A methionine at the very tip of the chain marks one end of this site on the molybdopterin synthase catalytic subunit from Mucoromycota. It leads into a strand flanked by helices, which a 79-residue minibinder meets with its first helix and first strand.

Target: MIKNIIEISSQELPSLELVADLVQDDSAGAISTFSGTTRDEFEGKKVIELEYEAYIPMAKKVLQELVLETRDKWDLKHIAVYHRTGVVPVGKVSVIIATSSKHRADSLNAVGYLIDELKARCPIWKREVYEDGSVWKGSCTGCKKAEF

Starting binder: GNEEHHKLQKLIVFVIEEVLSKRNVKEAFIWRDREKDGIKVQYFILYKDKKKWREIILKVKLGSSREDVVEQVLKKLAQ

Predicted starting complex, target first:
């Protein structure tokens, strides 16, 4: 049975080792992962932390659709997607995506697609908190700019 | 604190895979919600049975045994 493991949580995410164990399969020769972490600088300003907000009912729906789309494009074994909400300090992980596949190309491509589409479509918002107290709110993933 | 949550996560995911595979289920979604009260962990399992999506909801405690989880899963599948 193929597994799709998904969580959005205000708590610290699982270790990368645990996530890799969850997507491991004896028939898979590749595991690919992405981890998003909070950097200490953006455009010359020192970042203190990121803060994430999510509209959970829609985020669940979008993530489920993204997983199904990804499986239509690549031949995967298991998929795991973890996203943290609330405050994510510098050096801490806000998102983990893991995929497994028979050969590396499917799992590598799938990870890239999932993170790109998550950022573009999932209703998860990011605030950057700078040392001087200023803030910048990232784009709403469900609020794409109208093309003009 | 996360070690108990990691143990439960592995237990739930692998029990679900084992039990549903024996029922010829090909794919499942496993959602975990840890946010509510810190005492119970809630899992939403979506799977396709005879071309229909079905859902079972597990409410488990940290430290649950494998046997308790298997029994809960089988009970929910019988409903």
């Amino acid at each position: 049975m193929i597994k799709n493991i998904i969580e959005i949580s205000s708590q610290e995410l699982p270790s990368l080792e645990l996530v890799a164990d969850l997507v491991q399969d004896d028939s898979a020769g590749a595991i690919s992962t992405f981890s998003g972490t909070t950097r200490d600088e953006f455009e010359g300003k020192k970042v203190i932390e990121l803060e994430y907000e999510a509209y959970i009912p829609m985020a669940k729906k979008v993530l489920q659709e993204l997983v199904l789309e990804t499986r239509d494009k690549w031949d995967l074994k298991h998929i795991a997607v973890y996203h943290r909400t609330g405050v994510v300090p510098v050096g801490k992980v806000s998102v983990i995506i893991a995929t497994s596949s028979k050969h590396r190309a499917d799992s590598l491509n799938a990870v890239g697609y999932l993170i790109d589409e998550l950022k573009a479509r999932c209703p998860i918002w990011k605030r950057e908190v700078y040392e001087d107290g200023s803030v910048w709110k990232g784009s709403c993933t469900g609020c794409k700019k109208a093309e003009f | 604190g996360n070690e108990e949550h990691h143990k439960l996560q592995k237990l739930i995911v692998f029990v679900i895979e084992e039990v549903l595979s024996k029922r010829n289920v090909k794919e499942a979604f496993i959602w975990r919600d840890r946010e509510k009260d810190g005492i119970k962990v809630q899992y939403f399992i979506l799977y396709k049975d005879k071309k229909k999506w079905r859902e079972i909801i597990l409410k488990v405690k940290l430290g649950s045994s494998r046997e308790d989880v298997v029994e809960q899963v089988l009970k929910k599948l019988a409903q």

All structures here are predicted, and every verdict on binding is computed from them rather than measured. Each variant makes one substitution in the template, meaning the best design so far.

## E35→K

Q: Is the E35→K variant worth pursuing for binding?

A: No, it is predicted to bind far worse. E35, on the binder's first strand, has no stable target contact, yet with lysine the binder cannot be placed reliably. The contacts do not explain why.

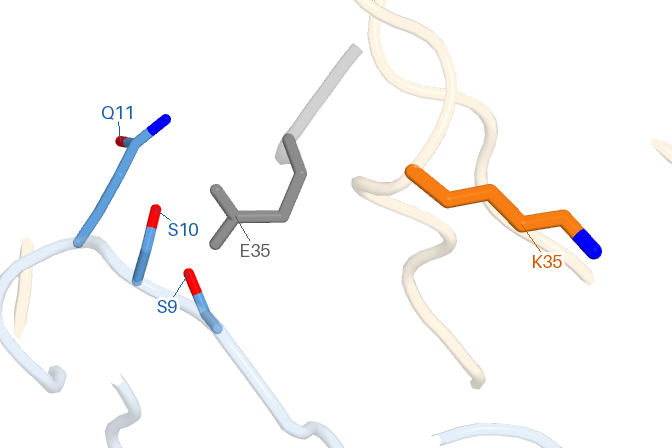
E35→K overlaid on the template's pose, with the old side chain gray, the new one orange and target S9, S10 and Q11 blue. Only one of the repeated predictions is pictured each time, with dashes for its possible hydrogen bonds; only those that persist from model to model count as bonds in the text.

## E17→N

Q: Would E17→N leave the binder binding any differently from the template?

A: Yes, more weakly, by prediction. The binder's helix glutamate lies against target M1 and forms a salt bridge with target K3. Asparagine, shorter and neutral, keeps only M1, suggesting that the charge pair matters.

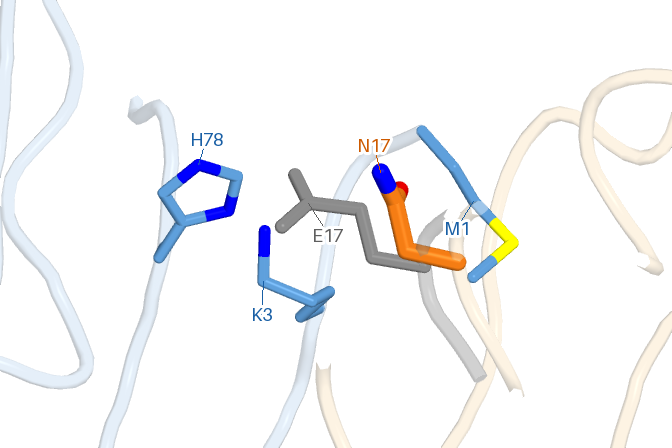
E17→N beside target M1, K3 and H78.

## W31→E

Q: Is the W31→E version a better binder than the template?

A: No, it is predicted to be far poorer. The strand tryptophan covers target I6, K60 and L63, whereas glutamate yields no dependable complex. A small charged group probably suits this largely nonpolar surface badly.

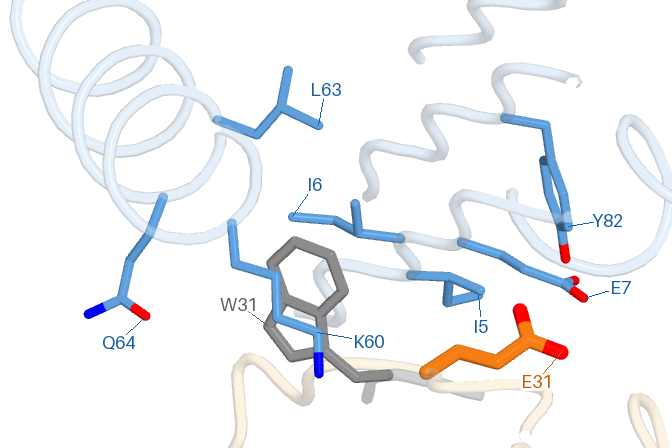
W31→E overlaid on the template's pose, near target I6, K60 and L63.

## F14→K

Q: Is it true that F14→K binds more poorly than the template?

A: Yes, modelled binding is weaker. The helix phenylalanine only grazes target K3, D21 and L22. Lysine gains a salt bridge and a hydrogen bond with D21, but losses elsewhere, including binder R32's backbone bond to target I6, may outweigh them.

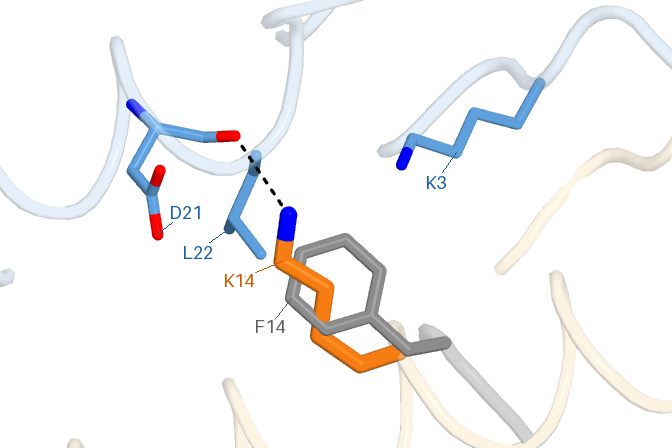
F14→K beside target K3, D21 and L22.

## I30→L

Q: If we make I30→L, does binding suffer?

A: Yes, predicted binding suffers greatly. Both residues pair their backbone with target N4 and I6, but binder V13, A28 and W31 lose touch with target K3, M1 and L63, respectively. Isoleucine's branching near the backbone may hold the strand in better shape.

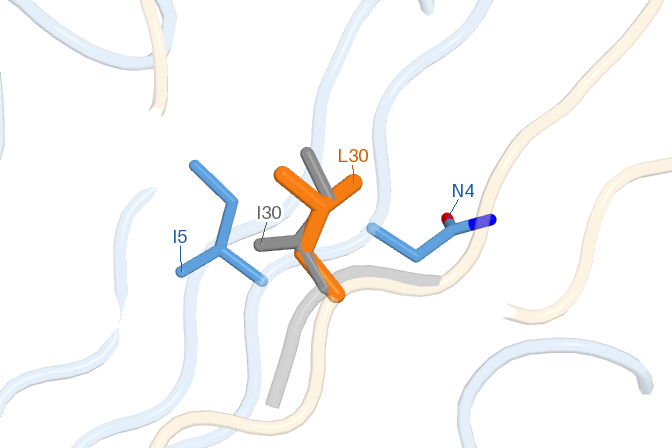
I30→L beside target N4 and I5.

## F29→L

Q: If the binder carries F29→L, does binding get stronger?

A: No, it is expected to weaken sharply. The strand phenylalanine nestles among target N4, I6, Q64, V67 and L68. With leucine no reliable arrangement emerges, perhaps because filling this space takes a broad ring.

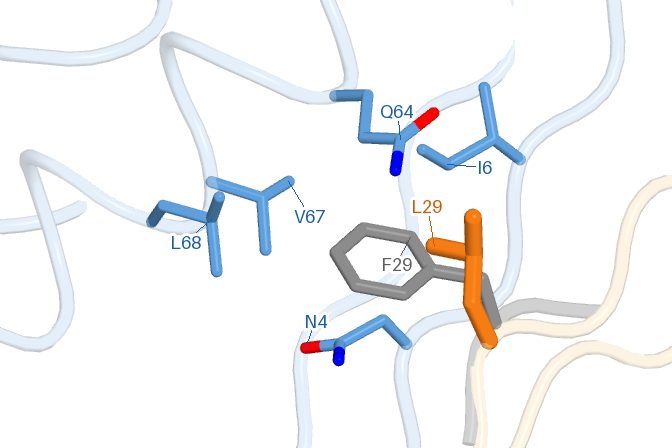
F29→L among target N4, I6, Q64, V67 and L68.

## E17→L

Q: Is E17→L worth pursuing for binding?

A: No, computed binding is far worse. Leucine cannot reproduce glutamate's salt bridge to target K3, and the binder's placement becomes uncertain. Both neutral replacements thus point to a need for negative charge.

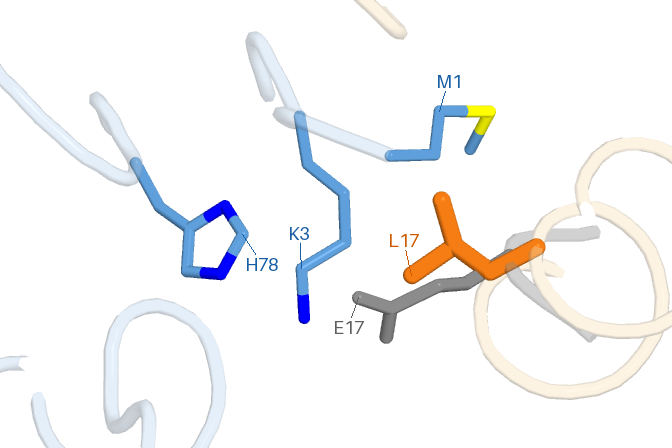
E17→L overlaid on the template's pose, near target M1, K3 and H78.

## R32→K

Q: Would R32→K make the binder hold the target any differently?

A: Yes, far more weakly in the prediction. Lysine keeps this strand position's salt bridge to target E7 but loses the backbone bond to target I6. Binder R34 also loses interactions with target E7, S9 and Q11, so conserving charge appears insufficient.

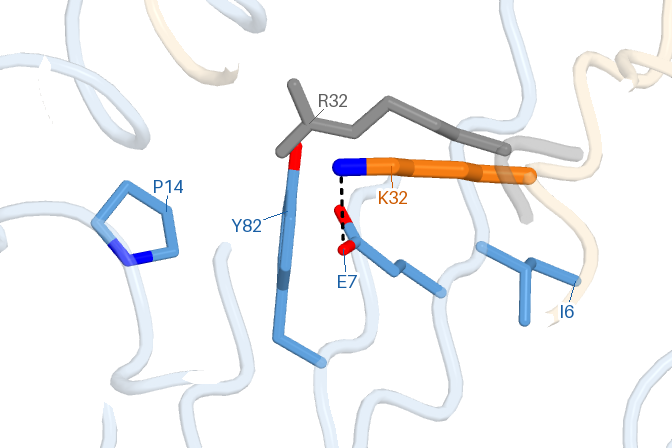
R32→K beside target I6, E7, P14 and Y82.

## E35→R

Q: Can you help me check whether E35→R binds better than the template?

A: It is predicted to be a far poorer binder. Like lysine, arginine leaves no trustworthy complex. Reversing this charge seems harmful, though the glutamate has no steady target partner to explain it.

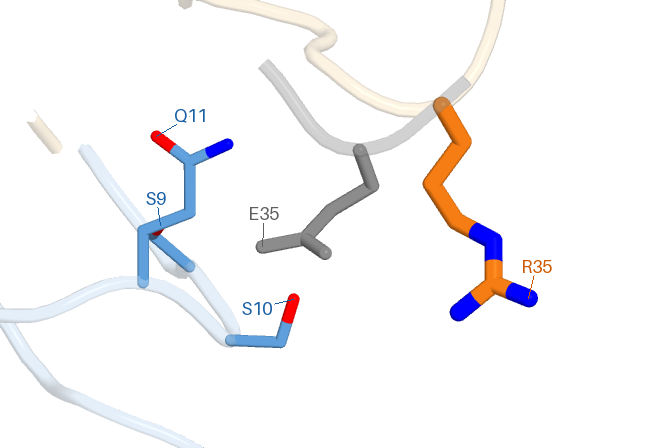
E35→R near target S9, S10 and Q11.

## L46→H

Q: A colleague thinks L46→H binds more poorly than the template. Do you agree?

A: Yes, modelled binding is much poorer. The leucine, on the binder's second strand, merely brushes target Q64, and histidine makes no lasting contact. That explains little; a polar ring may disturb the binder's own packing.

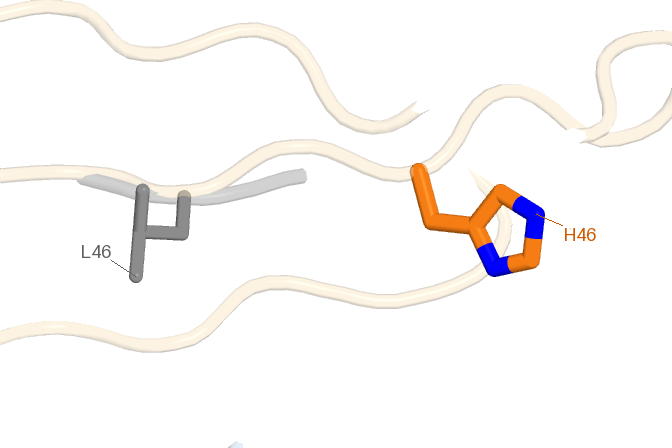
L46→H, with the template overlaid on the variant's pose.

## A28→V

Q: If we make A28→V, does binding suffer?

A: No, predicted binding improves, and this variant becomes the template. Valine keeps alanine's contact with target M1 and backbone bonds to I2 and N4, and also reaches target K3. The added bulk and valine's preference for strands plausibly both help.

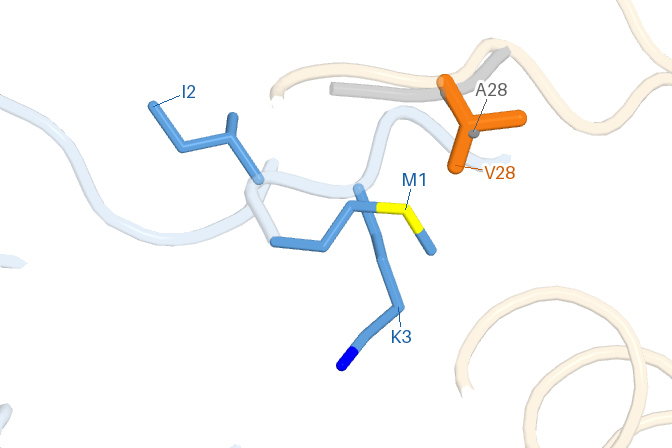
A28→V beside target M1, I2 and K3.

## R32→L

Q: If the binder carries R32→L, does binding get stronger?

A: Yes, it is predicted to strengthen, and L32 joins V28 in the template. Leucine gives up the salt bridge to target E7 but still touches that residue, adds contact with target I5 and, unlike lysine, keeps the backbone bond to I6. Nonpolar fit and strand pairing seem to outweigh charge here.

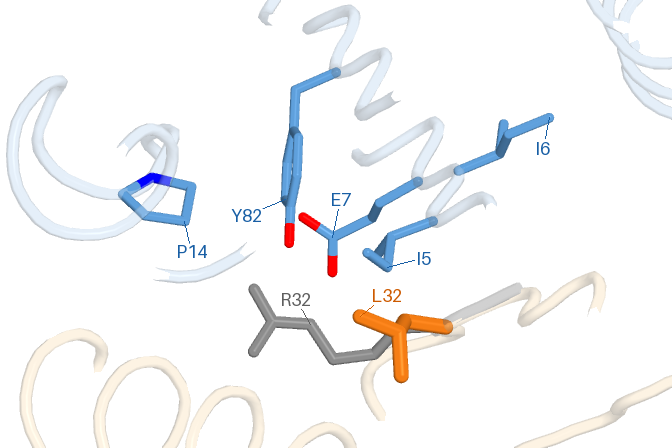
R32→L beside target I5, I6, E7 and Y82.

## V25→W

Q: Is V25→W worth pursuing for binding?

A: No, it is expected to bind worse. Either loop residue rests against target M1, so the large ring gains no new partner, while binder V13 loses target K3. The bulk may nudge the helix aside.

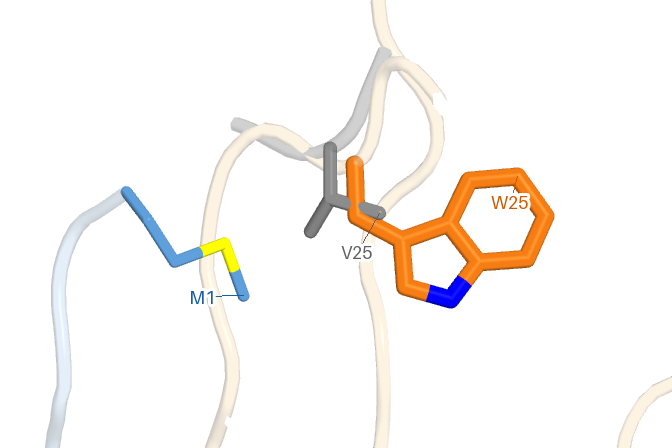
V25→W beside target M1.

## E27→P

Q: Would E27→P change how the template binds?

A: Yes, predicted binding is far weaker. The strand glutamate touches target I2, hydrogen-bonds to N4 and forms a salt bridge with R71. Proline gives no convincing complex, probably because it removes that chemistry and distorts the strand.

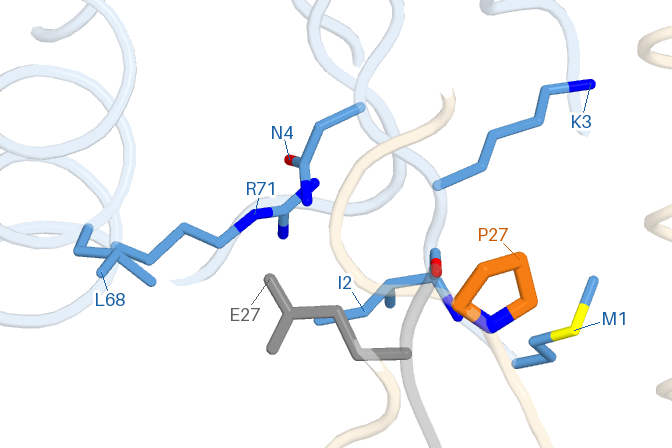
E27→P overlaid on the template's pose, near target I2, N4 and R71.

## K10→R

Q: Is the K10→R version a better binder than the template?

A: No, they are computed to be on par, and lysine stays. Both helix residues touch target L22 and form a salt bridge with target D21, so either positive side chain seems adequate.

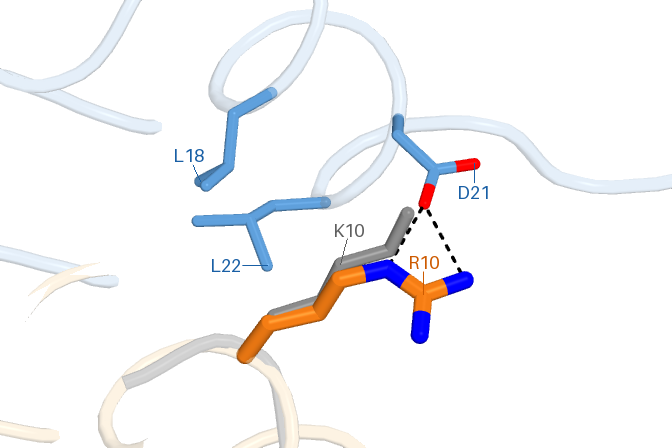
K10→R beside target L18, D21 and L22.

## R34→Y

Q: A colleague thinks R34→Y binds more poorly than the template. Is that so?

A: No, predicted binding is comparable, and arginine stays. At this strand position, tyrosine keeps contact with target Q11 but drops the salt bridge to E7 and the hydrogen bond to E12's backbone. Those polar links appear dispensable.

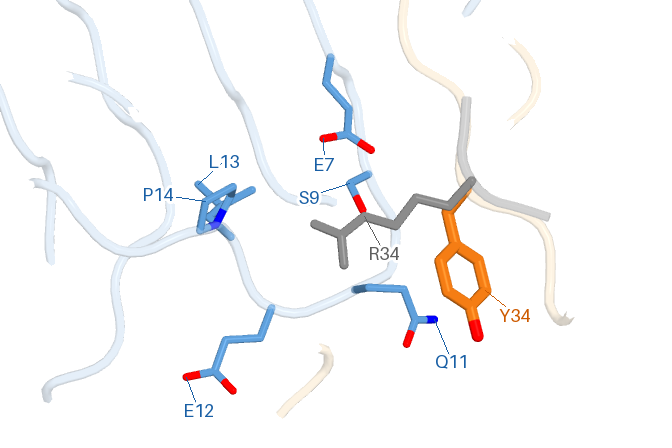
R34→Y beside target E7, Q11 and E12.

## The resulting design

The best design carries A28→V and R32→L, and is predicted to bind far better than the start.

Final binder: GNEEHHKLQKLIVFVIEEVLSKRNVKEVFIWLDREKDGIKVQYFILYKDKKKWREIILKVKLGSSREDVVEQVLKKLAQ

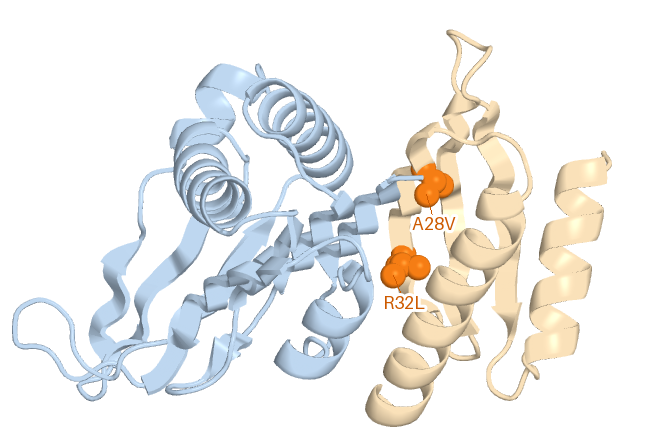
The final complex, with the target pale blue, the binder pale orange and the side chains from A28→V and R32→L as orange spheres.

## What this target wants

The predictions favor a binder strand whose backbone, at positions 26, 28, 30 and 32, pairs with target I2, N4 and I6. Along it they prefer valine at 28, isoleucine at 30 and leucine at 32, with aromatic rings at 29 and 31 reaching the target helix that bears K60 and V67.

Around this core they favor binder glutamates at 17 and 27, facing target K3 and R71, and accept lysine or arginine at 10, facing target D21. Binder position 34 takes arginine or tyrosine.

In the binder, they argue against proline at 27, tryptophan at 25, lysine at 14 or 32, histidine at 46 and positive charge at 35. Even a swap as mild as I30→L can carry a large predicted cost.